The target is UPF0178 protein BAB1_1980 from Alphaproteobacteria, and its sequence, possibly one domain of the protein, reads: MENEPDTICILVDADACPVKAEIYRVAERHNLPVVIVANSFIAIPREAQRVERVVVSGNLDAADDWIAEHSRPGAVVVTADIPLASHALEKGASVIAPNGRIHTQSTIGNTLATRNLMDSLRSAGEVTGGPAPFAPKDRSAFLSALDLAIVRLKRAGFHAS
The binder is a minibinder of 63 residues, and its starting sequence reads: QQQQQILERGFEDFDEFYDYMMENYGGFISREDYDSDEEFLEFLFQYHDDYQEVFREDEEEQQ

Structure prediction before any mutation:
Amino acid sequence: MENEPDTICILVDADACPVKAEIYRVAERHNLPVVIVANSFIAIPREAQRVERVVVSGNLDAADDWIAEHSRPGAVVVTADIPLASHALEKGASVIAPNGRIHTQSTIGNTLATRNLMDSLRSAGEVTGGPAPFAPKDRSAFLSALDLAIVRLKRAGFHAS
Amino acid sequence: QQQQQILERGFEDFDEFYDYMMENYGGFISREDYDSDEEFLEFLFQYHDDYQEVFREDEEEQQ
């Protein structure tokens, strides 16, 4: 059996991801494979080992669809896309936003509802400002969140392949 | 008080706590990401506490 449910992998929604270098650092420390998924070419640094590139069609949804299809228990998904986060959670994956926010099935519904409300308010011209900009401390929050997610999986019986 | 929070976590002073955090998590910690020492220390406390929480699962089995 090629893909045993007891292995850890990191799936990255790489379009506009500000924390790719951070992902590579954590993956190297834990000796984990990383799949970066994008609708265009993403350069991978030479020192980044065990990083695979998957380039999907030019369709914006194609990367999200690929990640959701490959989500499973033991996969850690990195994405800023809330609908994708929800789909990956349904597949049993762990999901972390680039700002370090950890998504859970119990919280994702409220997150989706808040996002939809804010989109409606922006369309009506009643609210300014989208999500907060990525700040330097988000980098540290992300590093720690990803590290902890992997440790939780290891204690649950998952391992590096 | 910061010193009180350090003592509550089992360390004698900031230097001992900081050395522990750098030894165990130094690759993922950057002071430059924070505007102040207070904010950075809050991050260190949270990271330490989150790690301790991950390892507390064994206490659950006695129901």

The structures and outcomes described here were all computed by a prediction model, not measured, and real binding may differ.

The site on the target was built from helices. It offered nonpolar patches at V26, L143, L148 and V151, small residues at S140, A141, S144 and A145, and many basic side chains, among them R25, R29, K137, R152 and R155. The acid D147 lay among them. In the starting model, the binder met this surface with a loop around F28 and D33 and with a long helix running from E39 to D58.

The first variant carried F28E and D33E, both in the loop. In the parent sequence, F28 packed against the target's V26, R29, L143 and D147, while D33 lay on P136 and S140 and hydrogen-bonded to K137 and S140. When the two substitutions were applied, contact with the target was predicted to weaken, and the parent sequence was kept. The model no longer placed the binder with confidence. A likely reason is that glutamate brought charge to a spot where phenylalanine had covered nonpolar V26 and L143.

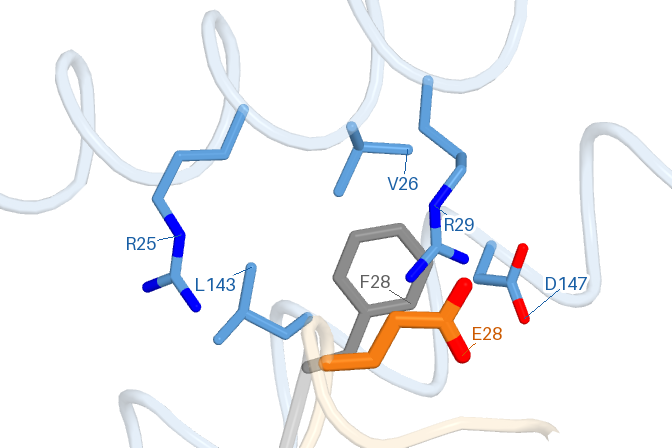
Close-up of F28E laid onto the parent's pose, with the old side chain in gray, the new one in orange, and target residues R25, V26, R29, L143 and D147 in blue. Here and below, any dashes link polar atoms that lie close in one sampled model; some don't hold up in repeat predictions, and the text doesn't count them.

The next variant combined Y18K, Y47R and D58F. Y18 touched nothing on the target; Y47 packed on S144 and L148 and hydrogen-bonded to D147; D58 formed a salt bridge with R155. With all three logged, predicted affinity for the target improved, and this variant became the parent sequence. R47 now hydrogen-bonded to S144 and to the backbone of A141, and F58 lay across R152, R155 and A156. K18 still made no contact. Arginine's polarity probably suited S144, though the three changes cannot be separated.

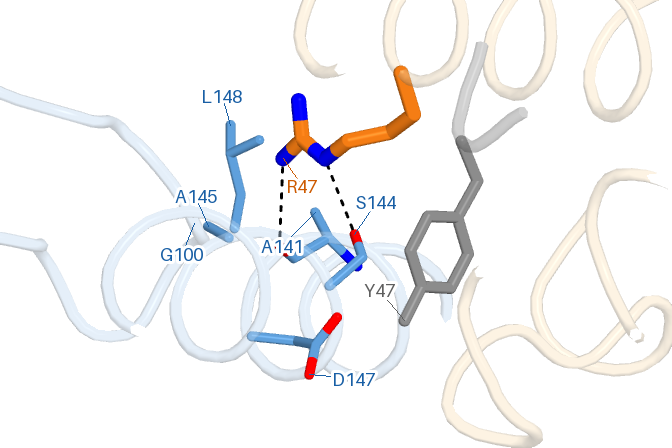
Close-up of Y47R, with target residues G100, A141, S144, A145, D147 and L148.

I29K and Y51W followed. I29 rested on S144, and Y51 hydrogen-bonded to D147 while packing on L148. The predicted outcome of the pair was a strongly destabilized complex, so the parent sequence stood. No reliable placement of the binder emerged. Tryptophan is bulkier than tyrosine and lacks its hydroxyl, which may have cost the bond to D147, but I29K could equally have contributed.

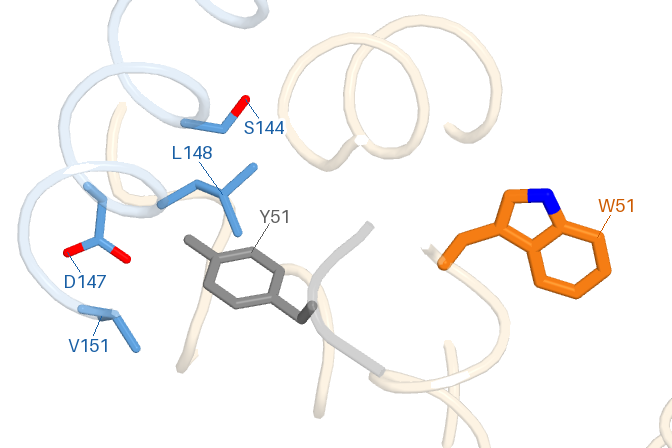
Close-up of Y51W laid onto the parent's pose, with target residues S144, D147, L148 and V151.

Another variant joined F28L, D33R, R47K and V54G. F28 and R47 held the contacts already described, V54 packed on R152, and D33 now also formed a salt bridge with the target's R139. Binding was evaluated for the four together, which were predicted to hurt it badly; the parent sequence was retained. The interface could not be modelled with confidence. D33R reversed the charge facing K137 and R139, a plausible source of repulsion, although the other three changes share the blame.

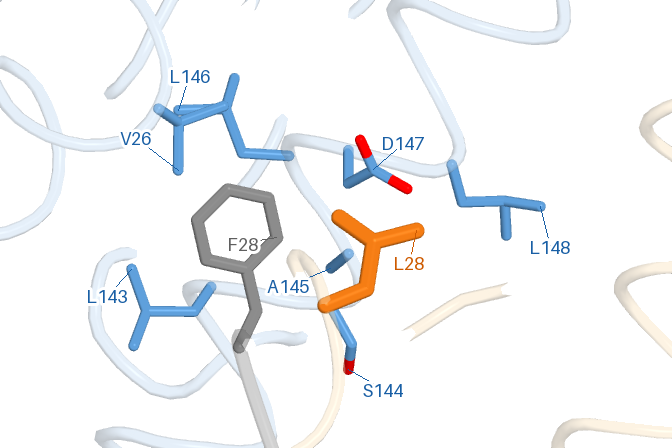
Close-up of F28L laid onto the parent's pose, with target residues V26, L143, S144, A145, L146, D147 and L148.

E39Y, D50L and V54L all fell on the long helix. E39 formed a salt bridge with K137, D50 packed on L148, and V54 packed on R152. In silico, the set should have lowered affinity for the target by a wide margin, and the parent sequence did not change. The predicted pose was too uncertain to read. Tyrosine cannot replace glutamate's negative charge opposite K137, which may be part of the explanation.

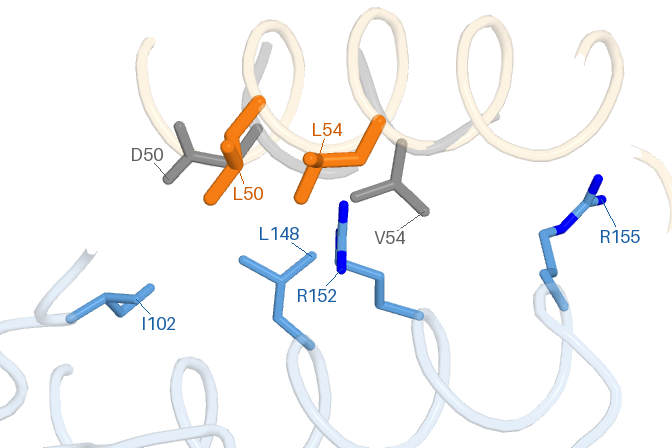
Close-up of V54L and D50L laid onto the parent's pose, with target residues I102, L148, R152 and R155.

F28L returned, this time with D50S. F28 still covered V26, R29, L143 and D147, and D50 still leaned on L148. Predicted binding affinity following the two substitutions turned out lower, and the parent sequence was kept. With no dependable pose, the contacts do not show which substitution mattered.

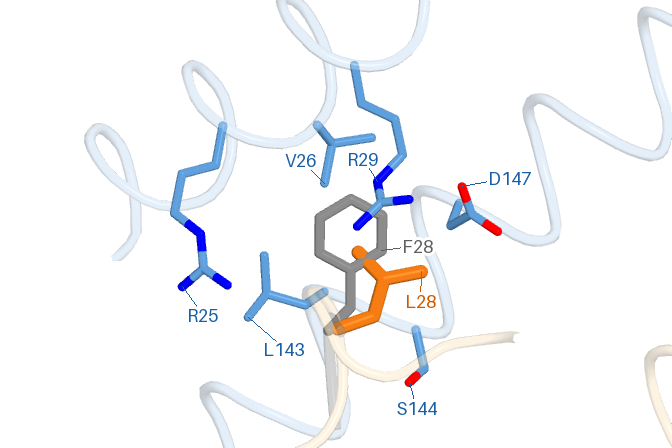
Close-up of F28L, with target residues R25, V26, R29, L143, S144 and D147.

A broader variant held G26I, Y34H, F43Y and Y51F. G26 made no steady contact; Y34 packed on K137 and S140; F43 packed on S140 and A141; Y51 bonded to D147 and packed on L148. When these were applied, contact with the target was predicted to weaken severely, leaving the parent sequence in place. The model again lost its grip on the binding mode. Y51F removed the hydroxyl that could bond to D147, one possible cause among four.

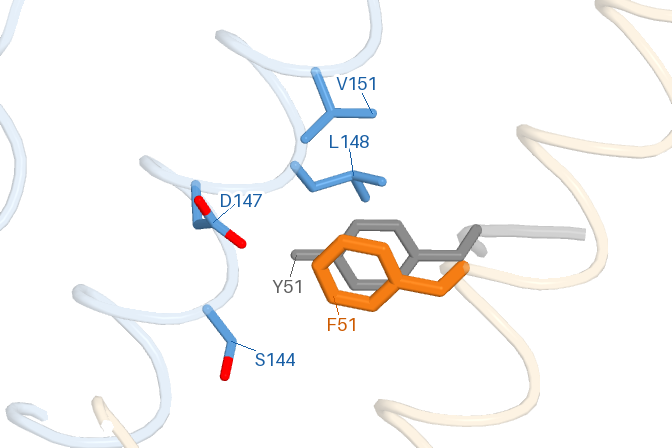
Close-up of Y51F, with target residues S144, D147, L148 and V151.

F28L was then paired with I29L, its neighbor, which rested on S144. With both logged, predicted affinity for the target was about maintained, so the parent sequence remained. L28 packed on R29, L143, S144 and D147, giving up V26, while L29 only grazed S140 and S144. Leucine is nonpolar like phenylalanine, which probably let it keep much of the same surface covered.

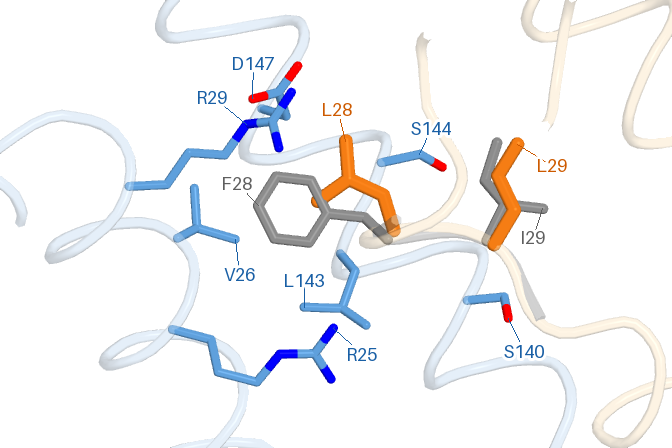
Close-up of F28L and I29L, with target residues R25, V26, R29, S140, L143, S144 and D147.

G26P, F28Q, D33N and V54F came next. G26 was free of the target, F28 covered its nonpolar patch, D33 bridged to R139 and bonded to K137 and S140, and V54 packed on R152. The predicted outcome was a greatly destabilized complex, and the parent sequence carried on. No trustworthy contacts could be assigned. Asparagine lacks aspartate's charge and so could not keep the salt bridge to R139, but four simultaneous changes prevent a firm assignment.

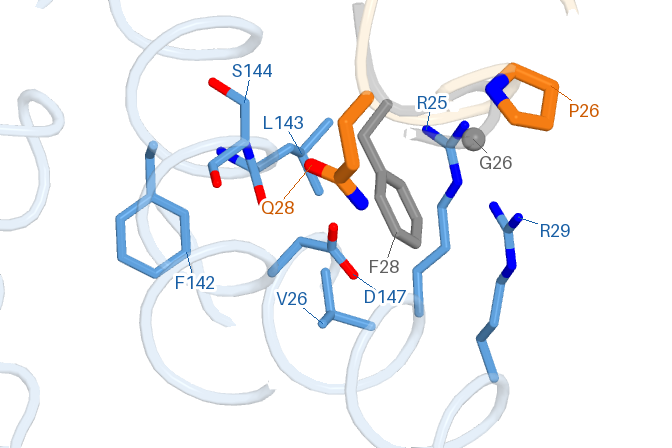
Close-up of F28Q and G26P laid onto the parent's pose, with target residues R25, V26, R29, F142, L143, S144 and D147.

F28E was tried again, now with I29L. The parent's F28 packed on V26, R29, L143 and D147, and its I29 on S144. Binding was evaluated for the pair, which was predicted to hurt it severely; the parent sequence stayed. The modelled placement was not dependable. Since I29L had been tolerated beside F28L, the acid at position 28 is the likelier culprit, its charge being a poor match for V26 and L143.

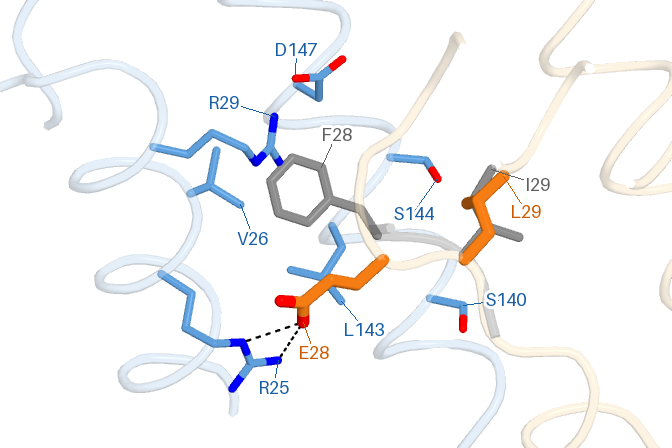
Close-up of F28E and I29L, with target residues R25, V26, R29, S140, L143, S144 and D147.

F28Y was combined with H48Y, a helix position that faced away from the target. F28 had its usual contacts. In silico, the two should have raised affinity for the target, and the variant became the parent sequence. Y28 now packed on A21, E22, R25 and L143, and elsewhere Y20 gained a hydrogen bond to D147 and L7 packed on V151. Y48 made no contact. Tyrosine's mix of ring and hydroxyl may have suited this partly charged surface, though H48Y was not tested apart.

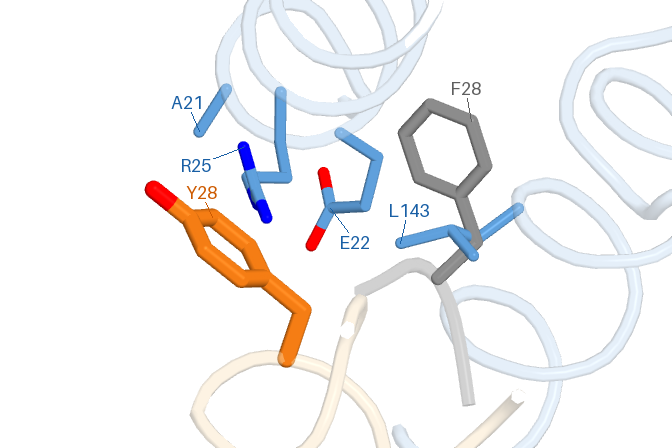
Close-up of F28Y, with the old binder laid onto the new pose and target residues A21, E22, R25 and L143.

Y20S, I29V and E57Q were introduced together. Y20 packed on R29 and D147 and hydrogen-bonded to D147; I29 packed on S140 and L143; E57 formed a salt bridge with R152. Predicted binding affinity following the three turned out about unchanged, and the parent sequence was kept. S20 and Q57 touched nothing steadily, and V29 held only S140. The lost contacts do not explain why the prediction barely moved.

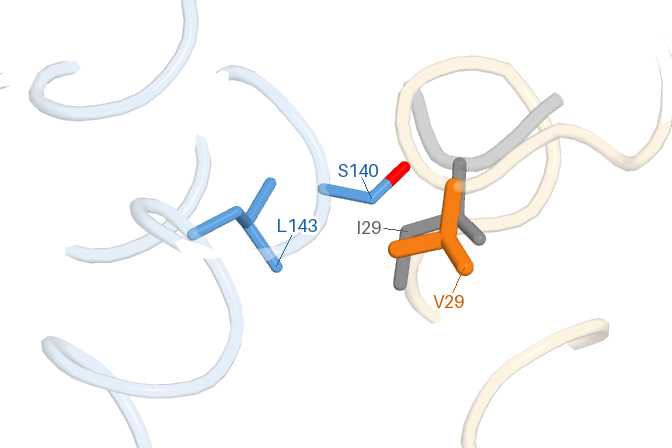
Close-up of I29V, with target residues S140 and L143.

The variant with Y28F, I29F, Y34F and R47M altered four contact positions: Y28 on A21, E22, R25 and L143; I29 on S140 and L143; Y34 on K137 and S140; and R47, bonded to S144 and the backbone of A141. When they were applied, contact with the target was predicted to weaken, so the parent sequence stood. The three phenylalanines kept their predecessors' packing, but M47 only packed on S144. Methionine's nonpolar side chain could not replace arginine's hydrogen bonds, a likely part of the loss.

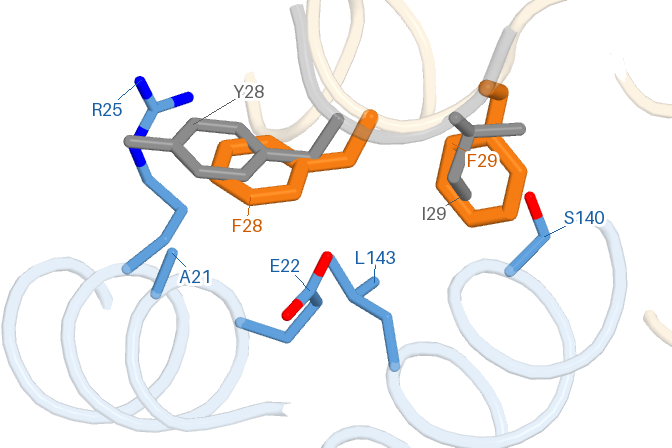
Close-up of Y28F and I29F, with target residues A21, E22, R25, S140 and L143.

Y20W, I29F, R47N and F58M came as a group. Y20, I29 and R47 had the contacts just described, and F58 packed on R152, R155 and A156. With all four logged, predicted affinity for the target worsened sharply, and the parent sequence was unchanged. The binder had no clear modelled position. Methionine lacks the aromatic ring that had covered the two arginines, which may have mattered, but no single substitution can be isolated.

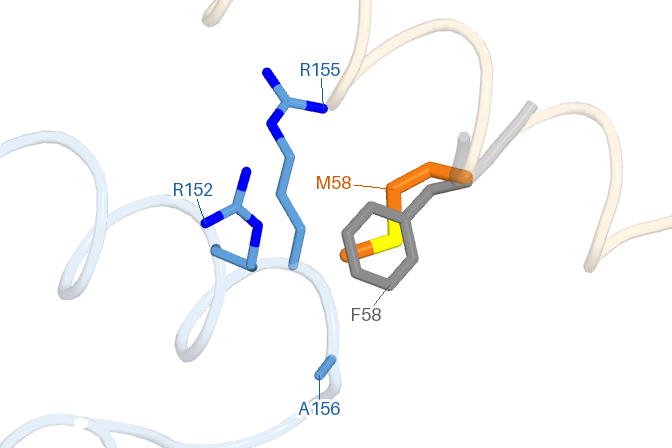
Close-up of F58M, with target residues R152, R155 and A156.

Q2N and D50A followed. Q2 did not touch the target, and D50 made only marginal contact with L148. The predicted outcome was a more stable complex, and this variant became the parent sequence. N2 stayed clear of the target and A50 met L148 as lightly as before, while R47 lost its bond to the backbone of A141. Alanine, small and nonpolar, may sit more easily beside leucine than a charged group does, but the contacts explain little here.

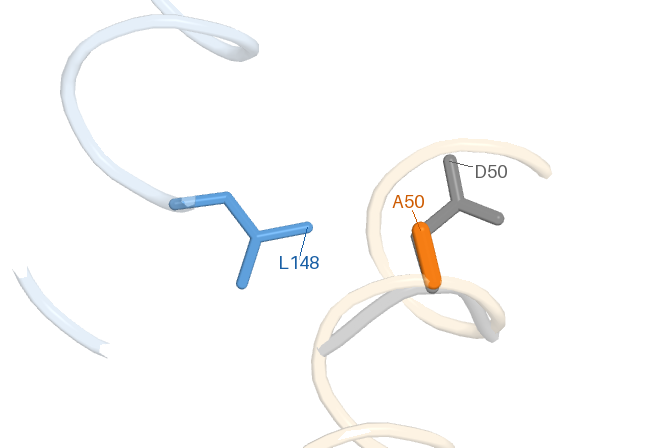
Close-up of D50A, with target residue L148.

E12R, S30K, Y34F and F45M were combined next. E12 and F45 lay off the interface, S30 brushed S140, and Y34 packed on K137 and S140. Binding was evaluated for the four, which were predicted to help it, and the variant became the parent sequence. F34 kept both of its partners, K30 still only brushed S140, and R12 and M45 remained out of contact. Nothing in the contacts accounts for the gain.

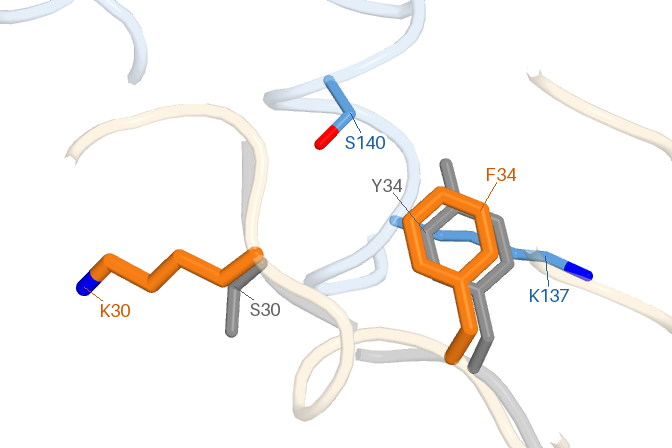
Close-up of Y34F and S30K, with target residues K137 and S140.

D33K, E39W and Y51I were then applied. D33 packed on P136, E39 held its salt bridge with K137, and Y51 bonded to D147 and the backbone of S144 while packing on L148. In silico, the trio should have lowered affinity for the target drastically, and the parent sequence was retained. The pose could not be trusted. Two of the changes removed negative charge near basic K137, probably a poor exchange, though Y51I may have contributed.

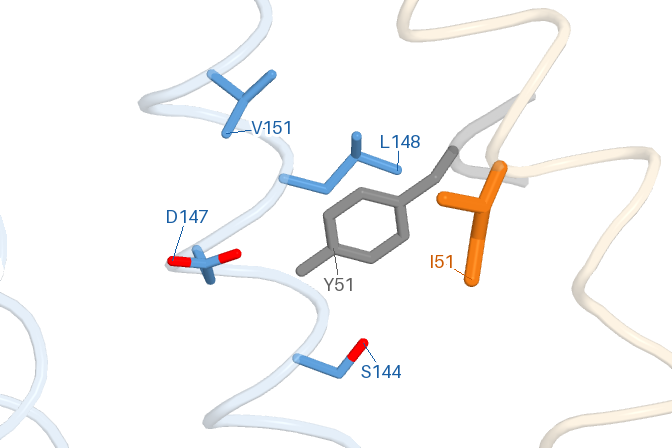
Close-up of Y51I laid onto the parent's pose, with target residues S144, D147, L148 and V151.

R9M and Y25F formed another pair. R9 barely reached R155, while Y25 packed on R25, V26, R29, L143 and D147 and hydrogen-bonded to D147. Predicted binding affinity following the two turned out about unchanged, and the parent sequence was kept. M9 lost its marginal contact, and F25 lost the hydrogen bond but kept all its packing, which suggests that the ring mattered more than the hydroxyl.

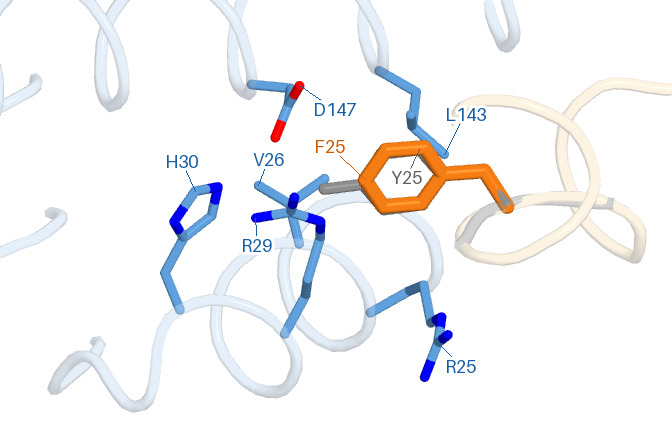
Close-up of Y25F, with target residues R25, V26, R29, H30, L143 and D147.

The best sequence overall was the variant that introduced E12R, S30K, Y34F and F45M, predicted to bind far better than the starting sequence: QNQQQILERGFRDFDEFKDYMMENYGGYIKREDFDSDEEFLEFLMQRYDAYQEVFREFEEEQQ

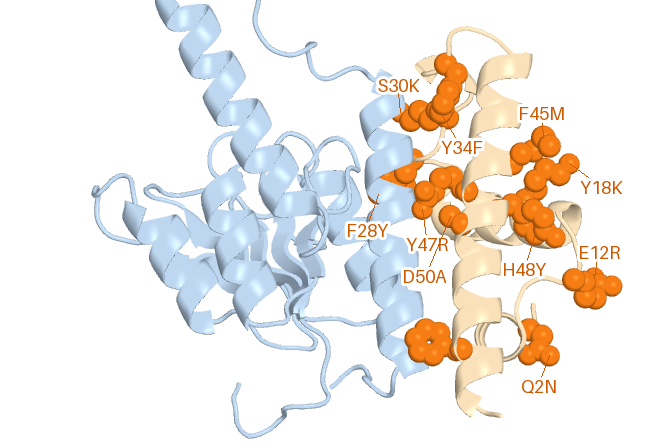
The whole final complex, with the target in pale blue, the binder in pale orange, and side chains that differ from the start shown as orange spheres.

Taken together, the predictions favor a binder that keeps a ring or another nonpolar side chain at position 28, over the target's L143 and its neighbors. Tyrosine appeared in the improved sequence and leucine was tolerated once, whereas glutamate fared badly both times. On the basic side of the site, the predictions favor acids at D33 and E39, near K137; every replacement there appeared in a losing variant, always with other changes. Y51, which can bond to D147 and pack on L148, also looks worth keeping, since tryptophan, phenylalanine and isoleucine all came in variants that lost heavily.

Farther along the helix, arginine at 47 suits S144, and an aromatic ring at 58 covers R152 and R155. Position 50, beside L148, seems to accept a small nonpolar residue. V54 is best left alone until its replacements are tested singly. Position 34 needs its ring more clearly than its hydroxyl, and losing the hydroxyl at 25 cost little. The main things to avoid are acid against the nonpolar patch and positive charge facing K137. Where substitutions traveled together, these lessons remain provisional.